# Antibody substitutions at the surface of Phytoplasma GrpE

The target is the nucleotide exchange factor GrpE from Phytoplasma: MNKLKLQLEQQKKEFDEQILKNQAELINFKKRSKQQNIQDVKYASMNFIGDLLMPLEQLEKVLEYSTDNELLKKYLSGFRMIQQQIQNVLQTEGVEEIKALDKIFDPALHHAIETISDRKKPNKTNLKVLQKGYLYKEKILRPAMVQVNEWSDENGKN

The starting antibody Fv, with heavy (HC) and light (LC) chains each numbered sequentially, is: VH: QVQLQQSGPEDVKPGASVKISCKASGYSITSGFYFWNWVKQSPGKGLEWLAHIFSSEITYYNPSLKSRATLTVDKSSSTVYLELRSLTSEDSSVYYCARTDTRGGSFGLDYWGQGTTVTVSS VL: DIVMTQTPSSLPVSLGDQASISCRSSQSLSKSIVQSNLEWYLQKPGQSPKLLIYKVSNRASGVPDRFSGSGSGTDFTLKISRVEAEDLGIYYCFQYYIKRSTFGAGTKLELK

Predicted starting complex, target first:
């Protein structure tokens, strides 16, 4: 009788401890799931925006066309206004161009695909943007692809 | 899920050209996030990076190719091509295409095709 | 060109061992303002390579935390804290540097 009572009390204690552990694990799981859902919703449009970048870049290229034809100038001007409206929509959604031209090279935002050495220009500075980079909210959509000016002093230290 | 499907094996003679395809499925290759790489693996020599092409179609080549290679993209079919010209027996290898996903500032060949065997024999 | 020298060329291990693979570059990767992406890949027999580590120490998605990368300058290391059967294969280091991207010759991780 007394031995069975002690066994039941020990099993109840172990069961109660497991319930508390399971409750804590459930709370932690719910917290992680909520945080993941917030991130998923915040960035739900990321792939769609990425798919838009190339058509928009091609449109920009076409609209850079120069002509003396006055009628064509008017049509191109109208399409440039539409392009600007699209860019404003993207900016409102949280898409920003990484402004890299003439900035100090920053490996967090830029990727160097060429280097040159021109001592007449600032060291470690982006001289060309070969492909535009973009941020979406707090994430990088893609880095700016740049040409970087890099030179070293006469002792080879830089 | 992203898959990179490469064209089948090629048996060719010295001096010929080959054009290897790499088709992306589950994604549009025209996305501004991705760029595409080609990597060669020779028997007993390991891996050699060959070239990449950006979504803007800007390309960069390993000088070891000696201007014998051209990368192109067919946007409508989501396919990247590597053309190799003036082949020699030293070009007999497995050729891989591989993707880089630039989101979050990461760089790395995160998805690879199955490889295409090219055999150049006289 | 930047030469990536891997040591050892073959690394016999028992399952559960710690393994360490070295990659040494012929030039300092931290010397240039151009971002040098030092990466590690695993190629299992009959498979394509898989990305393990990018930017020296960042694990790719799905890579177990028993893999760690470290290093700077010319010396880089991949460590596996407890080798499992699925870790066997050839490991390559890779530096992604414009027009000079190069792989090491590989290190074969194999059972004793």
């Amino acid at each position: 009788m007394n031995k069975l009572k002690l066994q039941l009390e020990q099993q109840k204690k172990e069961f109660d401890e497991q319930i508390l552990k399971n409750q804590a694990e459930l709370i932690n799981f719910k917290k992680r799931s909520k945080q993941q859902n917030i991130q998923d919703v915040k960035y739900a449009s990321m792939n769609f925006i990425g798919d838009l970048l190339m058509p928009l870049e091609q449109l920009e290229k076409v609209l850079e066309y120069s002509t003396d034809n006055e009628l064509l100038k008017k049509y191109l001007s109208g399409f440039r206004m539409i392009q600007q409206q699209i860019q404003n929509v993207l900016q409102t959604e949280g898409v920003e161009e990484i402004k890299a031209l003439d900035k100090i090279f920053d490996p967090a935002l830029h990727h160097a695909i060429e280097t040159i050495s021109d001592r007449k220009k600032p060291n470690k500075t982006n001289l060309k943007v070969l492909q535009k980079g973009y941020l979406y909210k707090e994430k990088i959509l893609r880095p700016a692809m740049v040409q970087v000016n890099e030179w070293s002093d006469e002792n080879g230290k830089n | 899920q992203v898959q990179l499907q490469q064209s089948g094996p090629e048996d060719v003679k010295p001096g010929a050209s080959v054009k290897i395809s790499c088709k992306a499925s589950g994604y549009s290759i025209t996305s501004g996030f991705y760029f595409w790489n080609w990597v060669k693996q020779s028997p007993g020599k390991g891996l050699e990076w060959l070239a990449h092409i950006f979504s803007s179609e800007i390309t960069y080549y390993n000088p070891s190719l000696k201007s014998r290679a051209t990368l192109t993209v067919d946007k409508s079919s989501s396919t990247v091509y590597l053309e190799l010209r003036s082949l020699t027996s030293e070009d007999s290898s497995v050729y891989y295409c591989a993707r880089t996903d630039t989101r979050g500032g990461s760089f790395g060949l995160d998805y690879w095709g199955q490889g295409t065997t090219v055999t150049v024999s006289s | 060109d930047i030469v990536m020298t891997q040591t050892p060329s073959s690394l016999p291990v028992s399952l559960g061992d710690q393994a360490s693979i070295s990659c040494r570059s012929s030039q300092s990767l931290s010397k240039s303002i151009v971002q040098s992406n030092l990466e590690w890949y695993l190629q299992k027999p009959g498979q394509s390579p898989k990305l393990l580590i990018y930017k020296v120490s960042n694990r790719a998605s799905g890579v177990p935390d028993r893999f760690s990368g470290s290093g700077s300058g010319t010396d880089f290391t991949l460590k596996i804290s407890r080798v499992e059967a699925e870790d066997l294969g050839i490991y390559y280091c890779f530096q992604y540097y414009i027009k000079r991207s190069t792989f090491g010759a590989g290190t074969k991780l194999e059972l004793k």

Every structure and effect described here comes from prediction, not measurement.

## 1. HC 60 and LC 98

The first design substitutes Y to N at HC position 60 (CDR-H2) and I to V at LC position 98 (CDR-L3). Both original residues pack against target I113 and E114; the tyrosine also hydrogen-bonds to E114, and the isoleucine reaches A112.

With these substitutions, the target is predicted to find the antibody a tighter partner. HC N60 hydrogen-bonds to the backbone of target I113, while LC V98 keeps only A112. A short amide may suit this exposed backbone, though either change could be responsible. This becomes the working design.

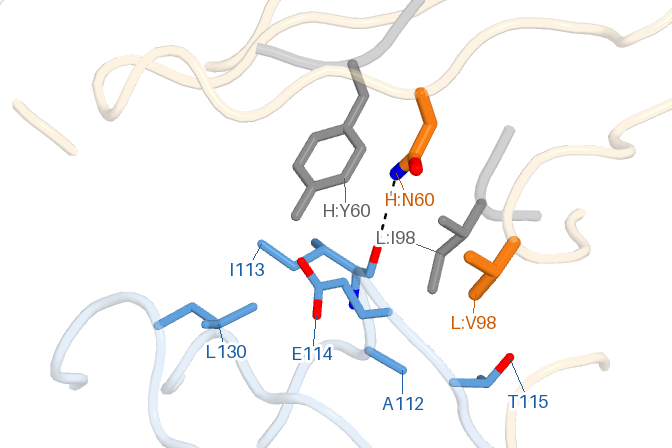
HC Y60N and LC I98V, old side chains gray and new ones orange, with target A112, I113 and E114 in blue. These views use one predicted model apiece and draw its polar contacts as dashes; the text counts only contacts that most of the models share.

## 2. HC 56

The substitution is S to G at HC position 56 (CDR-H2), where serine grazes target Q131.

Carrying it, the antibody is expected to bind more strongly. Glycine makes no steady contact, but HC F54 now packs on target Q131, and HC F35 on H111 and I113, although hydrogen bonds elsewhere are lost. Glycine's backbone freedom may let these rings settle. The substitution is kept.

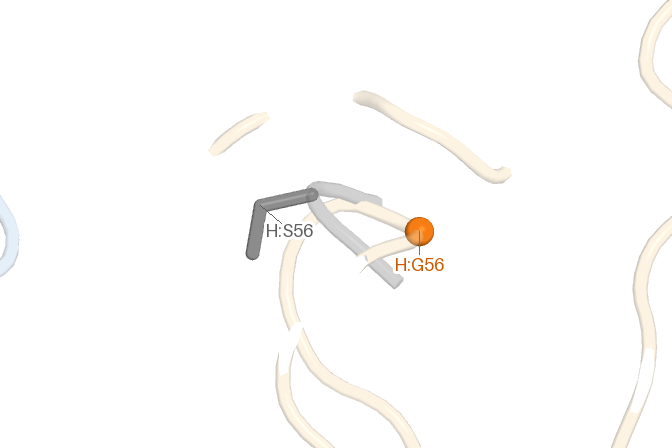
HC S56G, with the old binder laid onto the new pose and no target residue close enough to draw.

## 3. LC 37 and LC 99

This design pairs N to Y at LC position 37 (CDR-L1) with K to G at LC position 99 (CDR-L3). The asparagine brushes target H111; the lysine has no stable contact.

The pair hurts computed binding and is dropped. Neither new residue engages the target, the pose shifts, and HC G104 loses its backbone hydrogen bond to target L141. The contacts do not reveal which substitution is responsible.

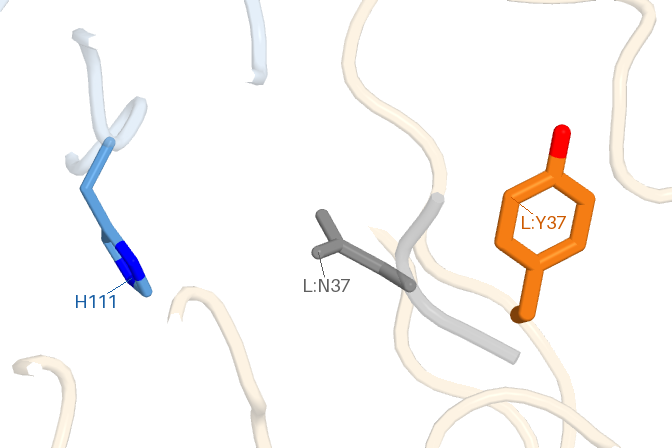
LC N37Y beside target H111.

## 4. HC 32 and LC 32

Here the changes are G to I at HC position 32 (CDR-H1) and S to D at LC position 32 (CDR-L1). The glycine backbone hydrogen-bonds to target Q131, and the serine lies lightly against E150.

The target is predicted to find this a far looser partner, and no reliable pose emerges. Branched isoleucine may crowd a close backbone approach, or aspartate may repel target E150. Both are discarded.

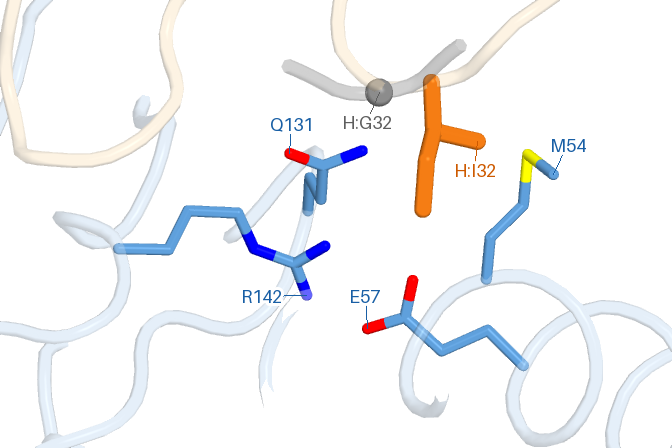
HC G32I with target M54, E57, Q131 and R142.

## 5. LC 32 and LC 36

CDR-L1 receives S to T at LC position 32 and S to V at LC position 36. These serines skim target E150 and P107, respectively.

The modelled antibody binds about as well as the working design, which stands. Threonine remains marginal, and valine packs on target P107 without evident benefit. Both sites apparently tolerate a small, uncharged replacement.

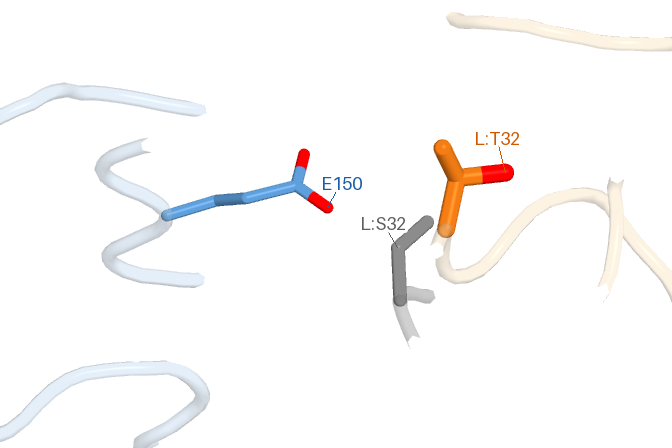
LC S32T near target E150.

## 6. LC 37 and LC 96

The substitutions are N to A at LC position 37 and Y to S at LC position 96 (CDR-L3). The asparagine grazes target H111, while the tyrosine packs against it and hydrogen-bonds to the A112 backbone.

Predicted binding suffers greatly, leaving no trustworthy pose, and the pair is rejected. Serine retains a hydroxyl but lacks tyrosine's ring and reach, a plausible cause, though alanine may contribute.

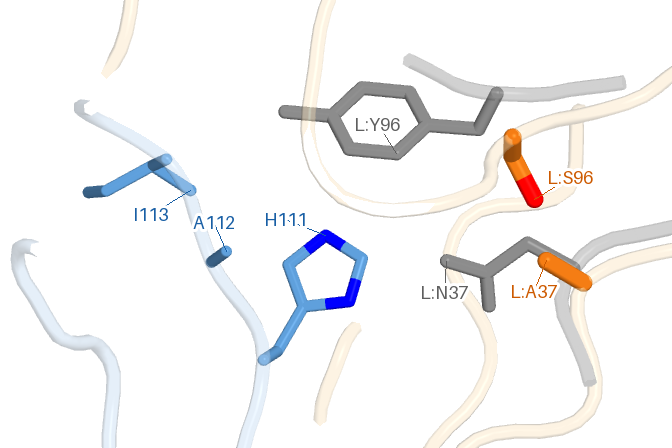
LC Y96S and N37A laid onto the earlier pose, with target H111, A112 and I113.

## 7. HC 60 and LC 37

This design makes N to Y at both HC position 60 and LC position 37. The first asparagine bonds to the target's I113 backbone; the second lightly contacts H111.

The target is expected to find it a much looser partner, so it is set aside. The pose moves, HC Y60 finds no steady contact, and LC Y37 only brushes H111. Since design 3 shares LC Y37 and falls less, losing the HC N60 bond probably matters.

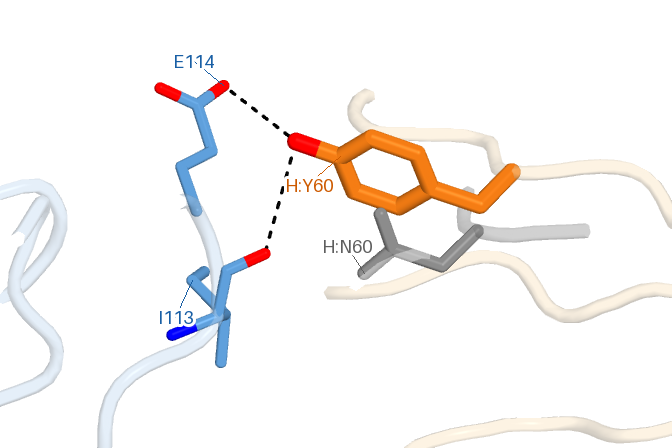
HC N60Y with target I113 and E114.

## 8. HC 105 and LC 96

G to V at HC position 105 (CDR-H3) accompanies Y to R at LC position 96. The glycine skirts target I140, L141 and P143; the tyrosine holds H111 and A112.

Carrying both, the antibody is predicted to be a weaker binder, and neither is kept. Neither replacement makes a lasting contact, and the backbone bonds from HC G104 and HC N60 disappear. Valine may distort its loop, while flexible, charged arginine seems a poor substitute for the ring.

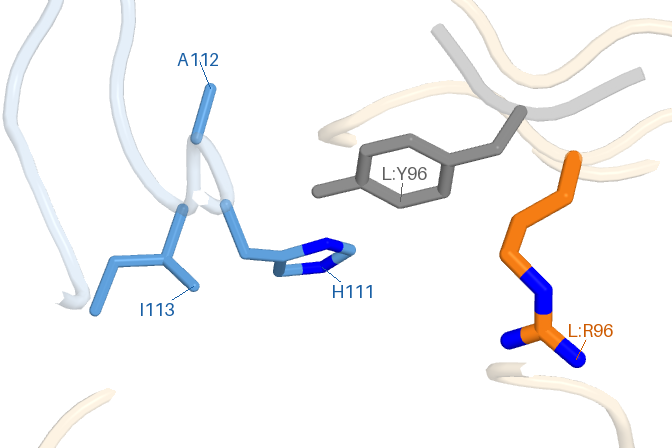
LC Y96R with target H111, A112 and I113.

## 9. HC 58 and HC 105

The changes are I to T at HC position 58 (CDR-H2) and G to Q at HC position 105. Isoleucine packs on target I113 and L130, and glycine lies near I140, L141 and P143.

Computed binding drops sharply, and the working design stays. Threonine loses L130, glutamine merely grazes I140, and the HC G104 bond to target L141 again breaks. Reduced hydrophobic packing and a less pliable CDR-H3 may both contribute.

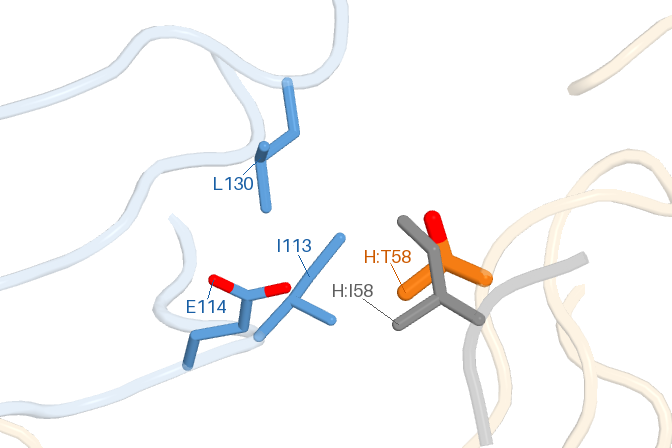
HC I58T with target I113, E114 and L130.

## 10. HC 109 and LC 97

This design combines L to M at HC position 109 (CDR-H3) with Y to H at LC position 97 (CDR-L3). Leucine has no steady target contact; tyrosine hydrogen-bonds to target E150.

The target is predicted to find this a tighter partner, and both substitutions are adopted. Methionine stays out of contact and histidine only brushes E150, so direct contacts do not explain the gain. The loops may seat better, since LC S36 now packs on target P107, and LC V98 on E114 and T115.

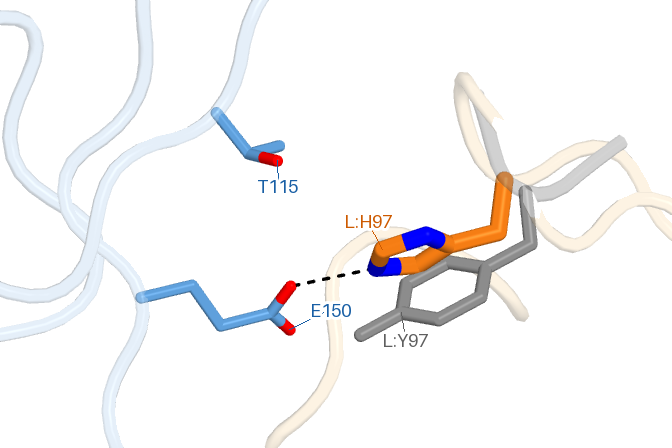
LC Y97H with target T115 and E150.

## 11. HC 103 and LC 36

The substitutions are R to Y at HC position 103 (CDR-H3) and S to R at LC position 36. The original arginine grazes target D51 and L141, and the serine rests on P107.

Expected binding is essentially unchanged, and the working design remains. Tyrosine packs on target M46, N47 and L141 and hydrogen-bonds to M46 and N47. However, LC R36 loses P107, and HC G32 loses its bond to target Q131. Gains and losses may cancel.

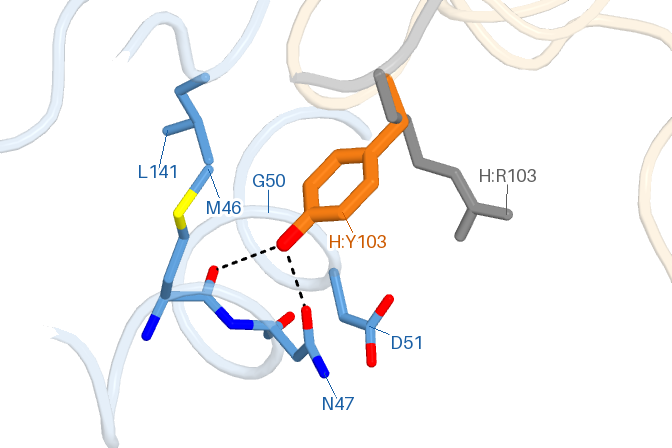
HC R103Y with target M46, N47, D51 and L141.

## 12. HC 102, LC 35 and LC 37

Here T to I at HC position 102 (CDR-H3) joins Q to N at LC position 35 (CDR-L1) and N to Y at LC position 37. Threonine packs on target P143 and M145, glutamine has no stable contact, and asparagine brushes H111.

Together they help predicted binding and enter the working design. Isoleucine keeps threonine's nonpolar partners, which plausibly suit it better. LC N35 packs on target F105 and H111 and hydrogen-bonds to the H110 and A112 backbones, while LC Y96 loses its A112 bond. LC Y37 remains peripheral; given designs 3 and 7, it may simply be tolerated here.

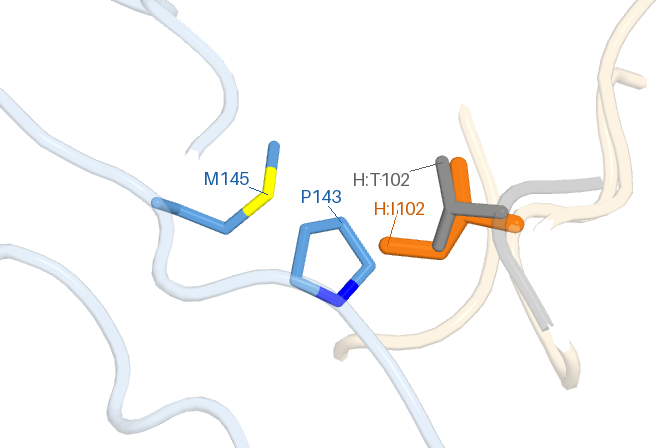
HC T102I with target P143 and M145.

## 13. HC 102 and LC 96

This design makes I to T at HC position 102 and Y to L at LC position 96. Isoleucine covers target P143 and M145; tyrosine packs on and hydrogen-bonds to H111.

The target is predicted to find this a far looser partner, and it is abandoned. Threonine keeps only M145, and leucine scarcely reaches H111. Weakening both patches probably explains the fall.

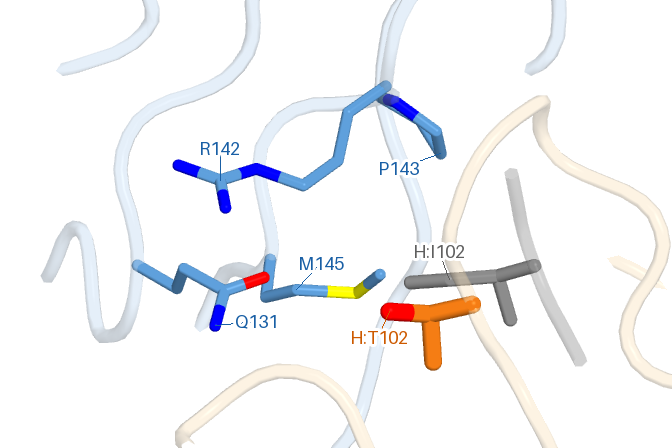
HC I102T with target Q131, R142, P143 and M145.

## 14. HC 54, LC 34 and LC 96

F to L at HC position 54 (CDR-H2) comes with V to I at LC position 34 (CDR-L1) and Y to L at LC position 96. Phenylalanine packs on target I113, Q131 and M145, valine on A112 and V148, and tyrosine on H111.

The modelled antibody binds more weakly and is not retained. HC L54 keeps the same partners, but LC I34 only grazes target T115, and LC L96 again makes little contact with H111. The light-chain losses seem the likelier cause.

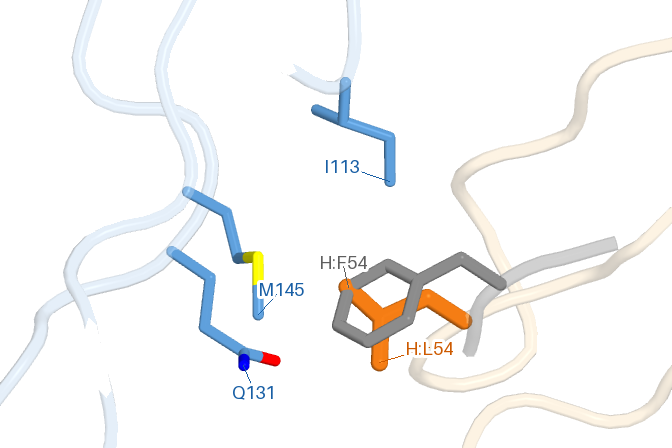
HC F54L with target I113, Q131 and M145.

## What GrpE wants from a binder

Design 12 is the best overall, predicted to bind far better than the start: VH: QVQLQQSGPEDVKPGASVKISCKASGYSITSGFYFWNWVKQSPGKGLEWLAHIFSGEITNYNPSLKSRATLTVDKSSSTVYLELRSLTSEDSSVYYCARTDIRGGSFGMDYWGQGTTVTVSS VL: DIVMTQTPSSLPVSLGDQASISCRSSQSLSKSIVNSYLEWYLQKPGQSPKLLIYKVSNRASGVPDRFSGSGSGTDFTLKISRVEAEDLGIYYCFQYHVKRSTFGAGTKLELK

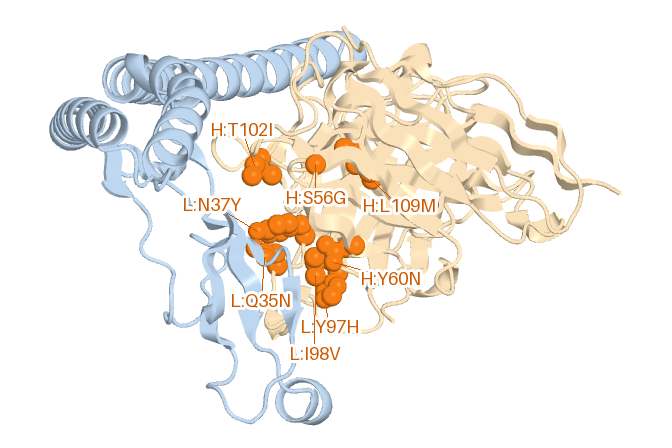
The final complex, target pale blue and binder pale orange, with substituted side chains as orange spheres.

The predictions favor hydrophobic cover for target I113, L130, P143 and M145, shared among HC F35, F54, I58 and I102. Target H111 appears to want an aromatic partner that can hydrogen-bond: every design replacing LC Y96 fares worse, although each carries other changes.

They also favor short amides, HC N60 and LC N35, against the target backbone from H110 to I113. Glycine at HC 56 is the only individually demonstrated gain in these predictions. HC G32 and G104 provide backbone bonds to target Q131 and L141, and HC R103 forms a salt bridge with D51, though it seems replaceable.

The predictions caution, always from combined substitutions, against side chains at HC 32 or 105, acid at LC 32 beside target E150, and trimming the hydrophobic residues at HC 58 or 102.